Designing an antibody Fv against an archaeal Toprim domain protein

The target, a Toprim domain-containing protein from Candidatus Woesearchaeota archaeon: MLAANDLLRLINRLVVEQPLIIVEGKKDEASLKTLGLSNIVTLTKPLYAVVEDAARQAQIVVILTDLDSKGKELYGVLRNGLQRHGIKIDDGLRKFLLRNTPLRQIEGLATFVENLHPSD

The starting Fv: VH: QVQLQESGPGLVKPSETLSVTCTVSGGSVSSKYVWWGWIRQPPGKGLEWIGSIYNSDIPYYNPSLKSRVTISVDTSKNQFSLKLSSVTAADTAVYYCARTRQPGPGEPPPVLRITFGHWGQGTLVTVSS VL: DIQMTQSPSTLSASVGDSVTITCRASQSINSYLAWYQQKPGKAPKLLIYKASTLQSGVPSRFSGSGSGTEFTLTISSLQPDDFATYYCQQSLTLLLTFGQGTKLEIK

Binder residues are marked VH or VL, and numbering is sequential along each chain. The site is mostly helical. VH CDR-H2 lies along target Asn5 to Val15, CDR-H3 reaches target Ala110 to Glu114, and CDR-H1 meets the loop bearing target Pro118 and Asp120. VL CDR-L3 sits around target Thr34. All structures and binding effects here are computed, and only experiments could confirm them.

1. Problem: VH Tyr33 in CDR-H1 rests on target Pro118 and hydrogen-bonds to Asp120. What does VH Tyr33Phe do? Solution: It is predicted to impair binding and is dropped. No reliable pose emerges, but phenylalanine lacks only the hydroxyl, suggesting that hydrogen bonding matters here.

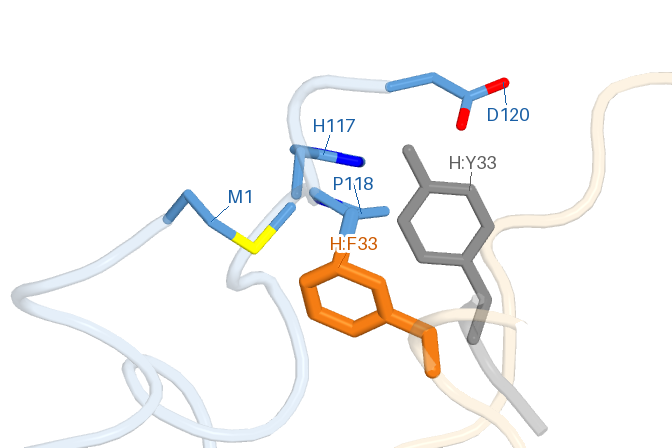
VH Tyr33Phe, with the old side chain gray, the new one orange, and target Met1, His117, Pro118 and Asp120 blue. The close-ups each come from a single predicted structure, whose polar contacts are dashed; the text counts only contacts that most of the models share.

2. Problem: VH Tyr54 in CDR-H2 lies against target Leu8. How does VH Tyr54Gly fare? Solution: Computed binding goes down sharply, so tyrosine stays. The candidate's placement is uncertain; glycine probably leaves the hydrophobic leucine uncovered and loosens the loop.

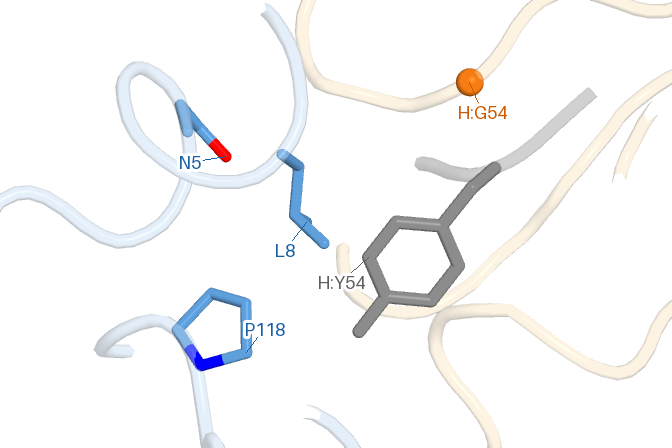
VH Tyr54Gly with target Asn5, Leu8 and Pro118.

3. Problem: VH Tyr33 meets target Pro118 and Asp120, and VH Ile58 covers target Asn5, Leu8, Arg9 and Asn12. VL Leu92 grazes target Thr34, while VL Thr93 contacts target Lys33 and Thr34. What follows from VH Tyr33Lys and Ile58Leu with VL Leu92Asn and Thr93Val? Solution: The candidate comes out behind in the prediction and is discarded. Without a dependable structure or separate tests, no single replacement can be blamed.

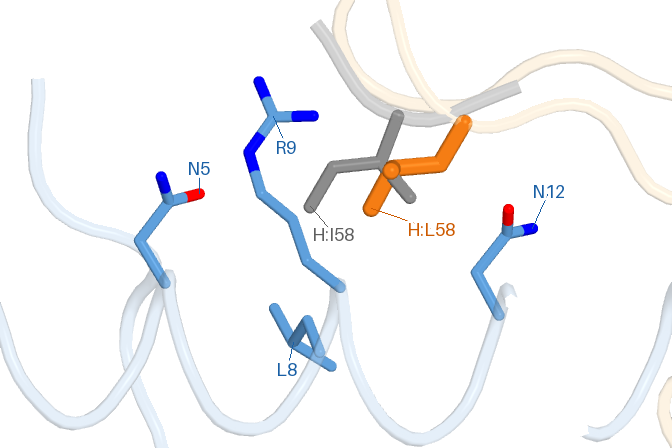
VH Ile58Leu with target Asn5, Leu8, Arg9 and Asn12.

4. Problem: VH Tyr60 in CDR-H2 hydrogen-bonds to the backbone of target Leu8 and leans on Asn12 and Val15. What happens with VH Tyr60Phe? Solution: It is predicted to improve binding and is kept. The ring retains its packing without the hydrogen bond. Perhaps that bond does not repay the cost of removing water from the hydroxyl.

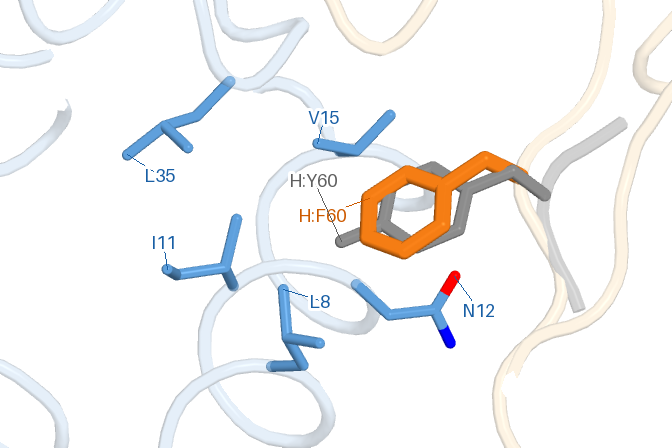
VH Tyr60Phe with target Leu8, Asn12 and Val15.

5. Problem: VH Val111 in CDR-H3 contacts target Leu8 and Val113, and VL Leu92 brushes target Thr34. How do VH Val111Ala and VL Leu92Ile compare? Solution: The pair is expected to hurt considerably and is dropped. Isoleucine settles against target Thr34, but alanine scarcely reaches valine's partners, and VL Leu94 loses target Leu35. The lost hydrophobic packing may outweigh the gain.

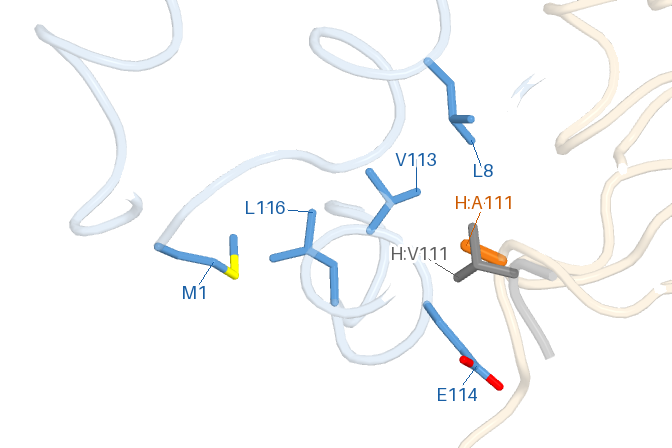
VH Val111Ala with target Leu8, Val113 and Glu114.

6. Problem: VH Pro59 in CDR-H2 lightly touches target Asn12. Does VH Pro59Tyr change anything? Solution: It is predicted to weaken binding, so proline remains. Tyrosine makes equally marginal contact, and VH Ile58 loses target Asn5. Proline's rigidity may help position its neighbor.

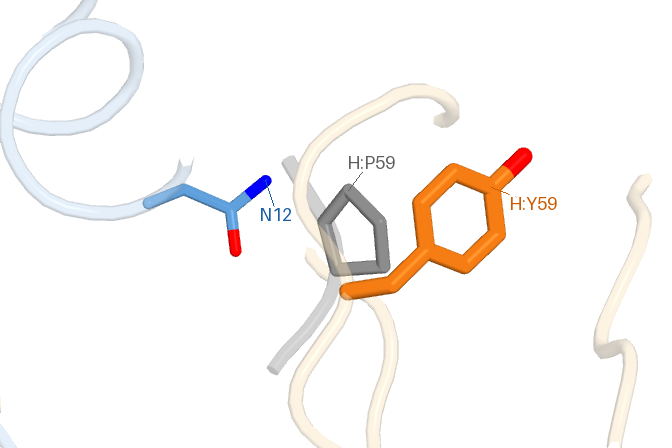
VH Pro59Tyr beside target Asn12.

7. Problem: In CDR-L3, VL Thr93 rests on target Thr34, while VL Leu94 shares a backbone hydrogen bond with that residue and contacts target Leu35. What of VL Thr93Ser with Leu94Val? Solution: Computed binding goes up, and both carry forward. Those contacts persist, VH Val111 gains target Ala4, and VL Tyr32 hydrogen-bonds to target Glu114. Smaller side chains may let the Fv seat better, though neither replacement is isolated.

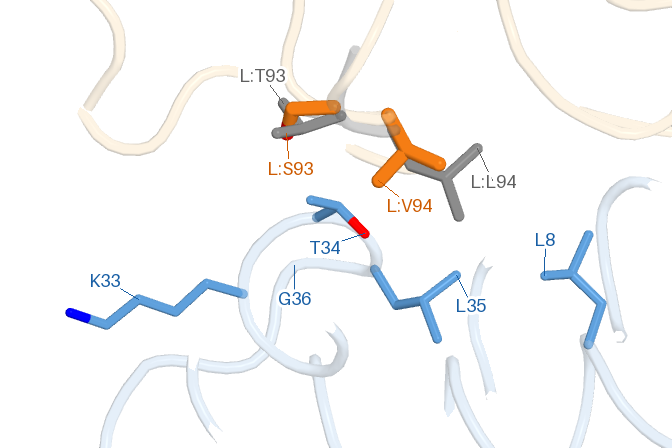
VL Thr93Ser and Leu94Val with target Lys33, Thr34 and Leu35.

8. Problem: VH Arg113 in CDR-H3 forms a salt bridge with target Glu114, and VL Leu92 now lies against target Thr34. What do VH Arg113Lys and VL Leu92Pro do? Solution: They come out far behind in the prediction, and neither is kept. Lysine preserves the bridge, but proline hardly reaches target Thr34, VH Leu112 loses target Leu35, and VH Asp57 loses a hydrogen bond to target Asn5. Either a distorted CDR-L3 or the loss of arginine's broad charged group could contribute.

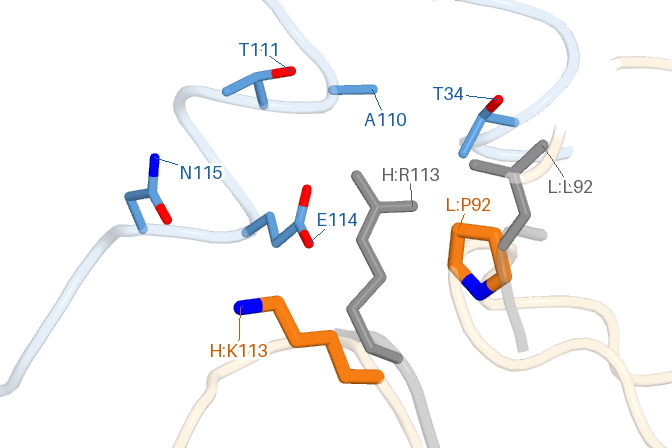
VH Arg113Lys and VL Leu92Pro with target Thr34 and Glu114.

9. Problem: VH Tyr33 engages target Pro118 and Asp120, and VH Ile58 spans the target helix from Asn5 to Asn12. How does VH Tyr33Leu with Ile58Gly fare? Solution: This candidate is predicted to impair binding greatly and is set aside. Leucine keeps only target Pro118, glycine makes no lasting contact, and the Fv shifts, trading CDR-H2 hydrogen bonds for other contacts. Losing the hydroxyl and the isoleucine's bulk may both matter.

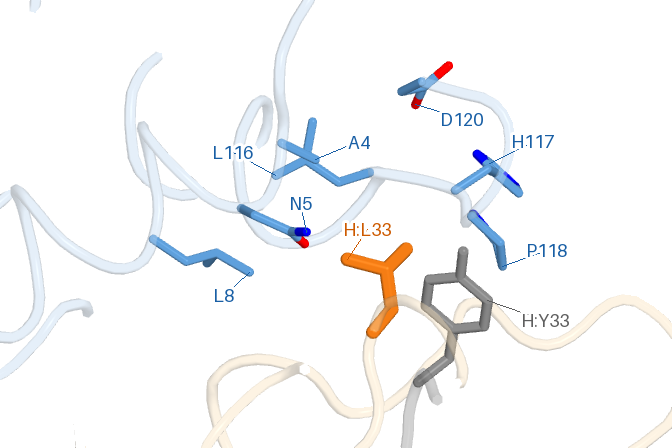
VH Tyr33Leu with target Pro118 and Asp120.

10. Problem: VL Leu92 sits against target Thr34. What does VL Leu92Phe bring? Solution: Computed binding goes down, and leucine stays. Phenylalanine touches the same residue, so the contacts do not explain the result.

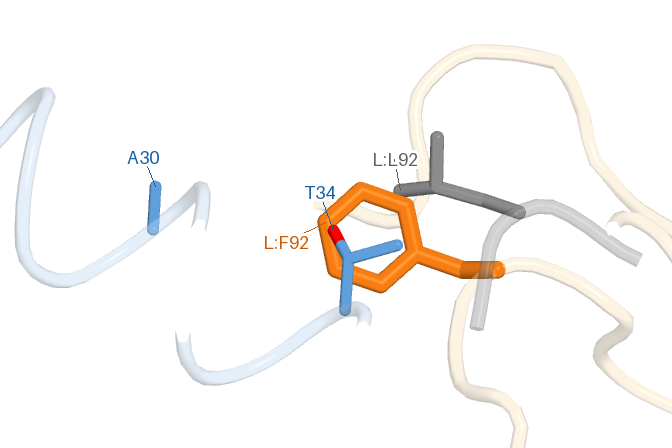
VL Leu92Phe with target Ala30 and Thr34.

11. Problem: VH Val111 now contacts target Ala4 and Val113. Is VH Val111Pro expected to help or hurt? Solution: It is expected to hurt, leaving the best design so far unchanged. Proline keeps those partners and adds target Glu114, so any cost may lie in its constraint on the backbone.

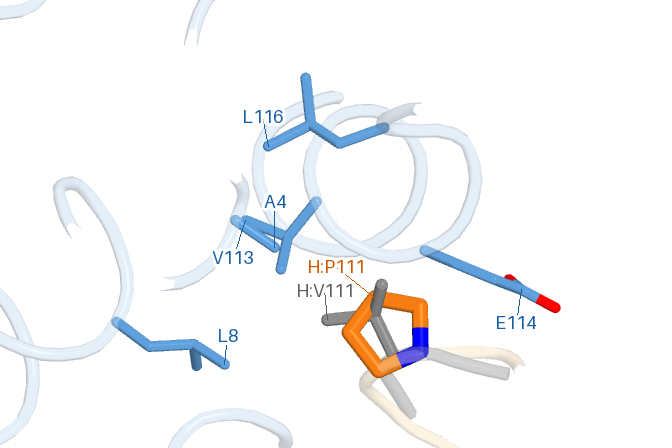
VH Val111Pro with target Ala4, Val113 and Glu114.

12. Problem: The VH Pro59 backbone hydrogen-bonds to target Asn12, VH Phe60 covers target Asn12 and Val15, VH Pro109 has no stable partner, and VL Tyr32 bonds to target Glu114. What results from VH Pro59Thr, Phe60Leu and Pro109Val with VL Tyr32Lys? Solution: Computed binding goes down steeply, and all are dropped. In a shifted pose, valine engages target Leu8 and Leu116 to Pro118, but threonine and leucine slide toward target Val16, and lysine only skims target Glu114. The new CDR-H3 contacts apparently cannot offset the disruption elsewhere.

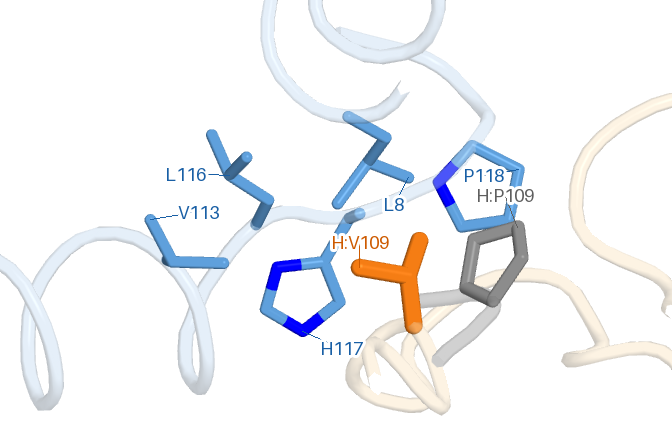
VH Pro109Val with target Leu8, Leu116, His117 and Pro118, the old binder laid onto the new pose.

13. Problem: VH Phe60 lies over target Asn12 and Val15. What about VH Phe60Ile alone? Solution: It is predicted to weaken binding substantially, so phenylalanine stays. Isoleucine adds target Val16, but the Fv moves, breaking CDR-H2 hydrogen bonds to target Asn5 and Asn12. A flat ring seems to fit this helix better than a branched chain.

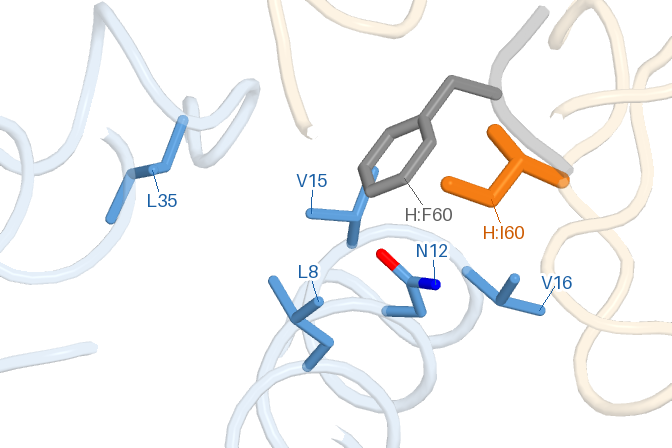
VH Phe60Ile with target Asn12, Val15 and Val16.

14. Problem: VH Asp57 in CDR-H2 hydrogen-bonds to target Asn5 and forms a salt bridge with Arg9, while VL Ser93 touches target Thr34. How do VH Asp57Tyr and VL Ser93Asn perform? Solution: The prediction puts them far behind, and they are discarded. Tyrosine keeps the hydrogen bond without the bridge, asparagine moves to target Val15 and Gly36, and the altered pose pulls VH Ile58 off target Leu8 and Asn12. The missing charge is a plausible but unisolated cause.

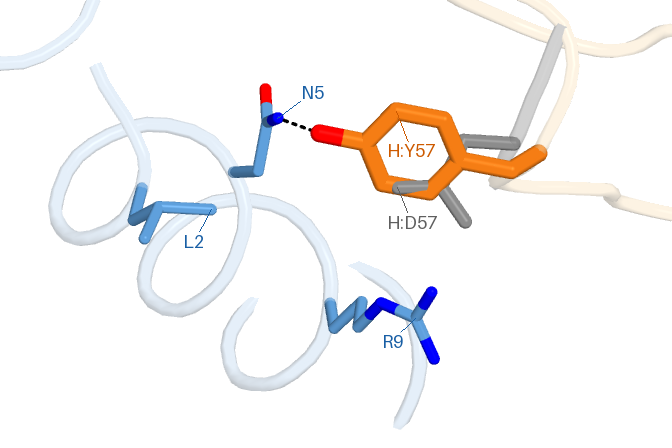
VH Asp57Tyr with target Leu2, Asn5 and Arg9, the old binder laid onto the new pose.

15. Problem: VH Tyr33 meets target Pro118 and Asp120, VH Val111 meets target Ala4 and Val113, and VH Ser56 and Thr100 make no consistent target contact. What comes of VH Tyr33Ser, Ser56Leu, Thr100Gln and Val111Pro? Solution: Together they are predicted to strengthen binding, and all are kept. Serine retains target Pro118 and hydrogen-bonds to the Ser119 backbone, proline contacts target Ala4 and Glu114, and leucine and glutamine remain unengaged. VH Lys32 and Pro109 gain packing on the target loop, although hydrogen bonds to target Asn5 disappear. A better fit to that loop may explain the gain, but no replacement earns sole credit; the proline alone comes out behind in candidate 11.

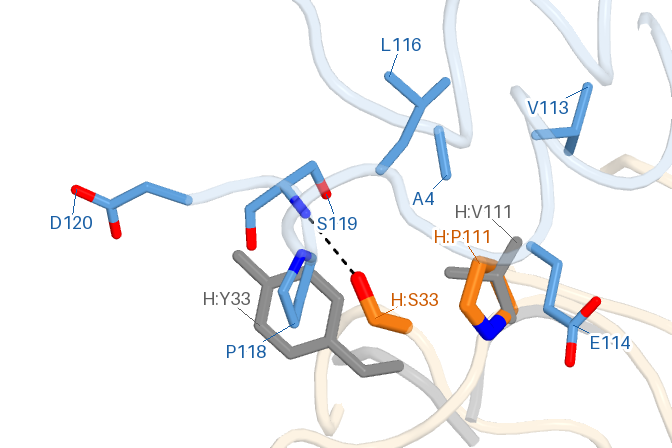
VH Val111Pro and Tyr33Ser with target Ala4, Glu114, Pro118 and Ser119.

16. Problem: VH Ser33 contacts target Pro118 and Ser119, VH Asp57 pairs with target Arg9, VH Phe60 covers target Asn12 and Val15, and VH Thr115 has no steady partner. What do VH Ser33Tyr, Asp57Gly, Phe60Ile and Thr115Ile do? Solution: They are expected to hurt badly and are dropped. No trustworthy pose is available, but removing the charge and the phenylalanine ring echoes candidates 14 and 13.

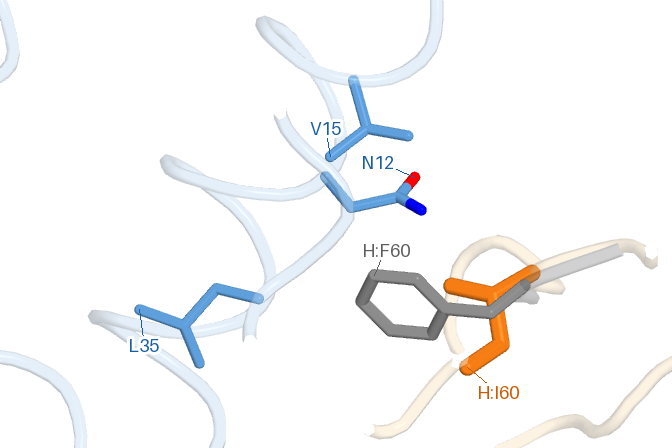
VH Phe60Ile with target Asn12, Val15 and Leu35, the candidate laid onto the earlier design's pose.

17. Problem: VH Asn55 in CDR-H2 now rests against target Asn5. How does VH Asn55Gly fare? Solution: It comes out ahead in the prediction and is kept. Glycine makes no stable contact, but the VH Lys32 backbone gains a hydrogen bond to target Asn5, and VH Ser33 gains one to target Asp120. Extra room or flexibility may let neighboring CDR-H1 settle.

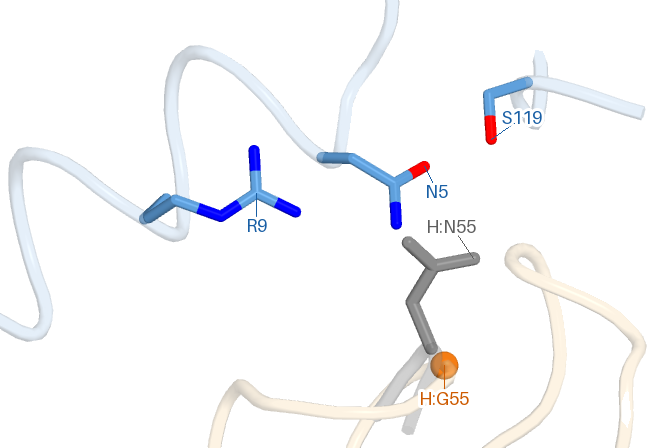
VH Asn55Gly with target Asn5, Arg9 and Ser119.

Candidate 17 is the best overall, with predicted binding far better than the start. It carries VH Tyr33Ser, Asn55Gly, Ser56Leu, Tyr60Phe, Thr100Gln and Val111Pro, plus VL Thr93Ser and Leu94Val.

Its sequence: VH: QVQLQESGPGLVKPSETLSVTCTVSGGSVSSKSVWWGWIRQPPGKGLEWIGSIYGLDIPFYNPSLKSRVTISVDTSKNQFSLKLSSVTAADTAVYYCARQRQPGPGEPPPPLRITFGHWGQGTLVTVSS VL: DIQMTQSPSTLSASVGDSVTITCRASQSINSYLAWYQQKPGKAPKLLIYKASTLQSGVPSRFSGSGSGTEFTLTISSLQPDDFATYYCQQSLSVLLTFGQGTKLEIK

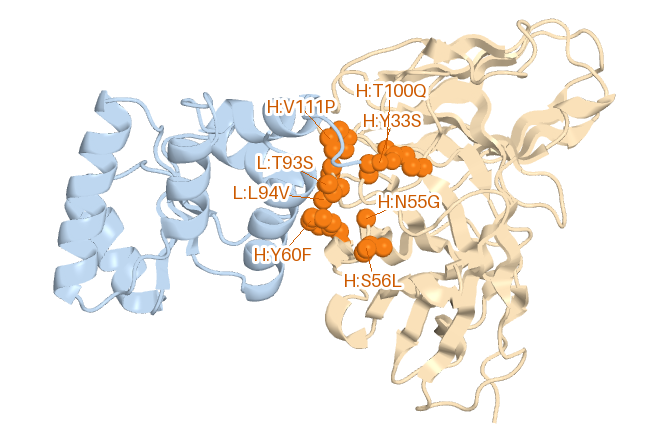
The final complex, with the target pale blue, the binder pale orange and the changed side chains as orange spheres.

Along the target helix from Asn5 to Val15, the predictions favor a CDR-H2 with aromatic rings at VH Tyr54 and Phe60, hydrophobic bulk at VH Ile58, rigid VH Pro59 and flexible VH Gly55, plus acidic VH Asp57 opposite target Arg9. Near target Pro118 and Asp120, they favor a hydroxyl at VH position 33. The leading designs keep hydrophobic VH Leu112 against target Leu35 and Val113, and meet target Glu114 with basic VH Arg113 and hydrogen-bonding VL Tyr32. Around target Thr34, they prefer VL Leu92 beside the compact pair VL Ser93 and Val94.

The predictions disfavor removing the CDR-H2 rings, adding aromatic bulk at VH position 59 or VL position 92, and combinations that remove the VH Asp57 charge or shrink VH position 58 or 111. New contacts tend not to pay when they displace CDR-H2 along the target helix.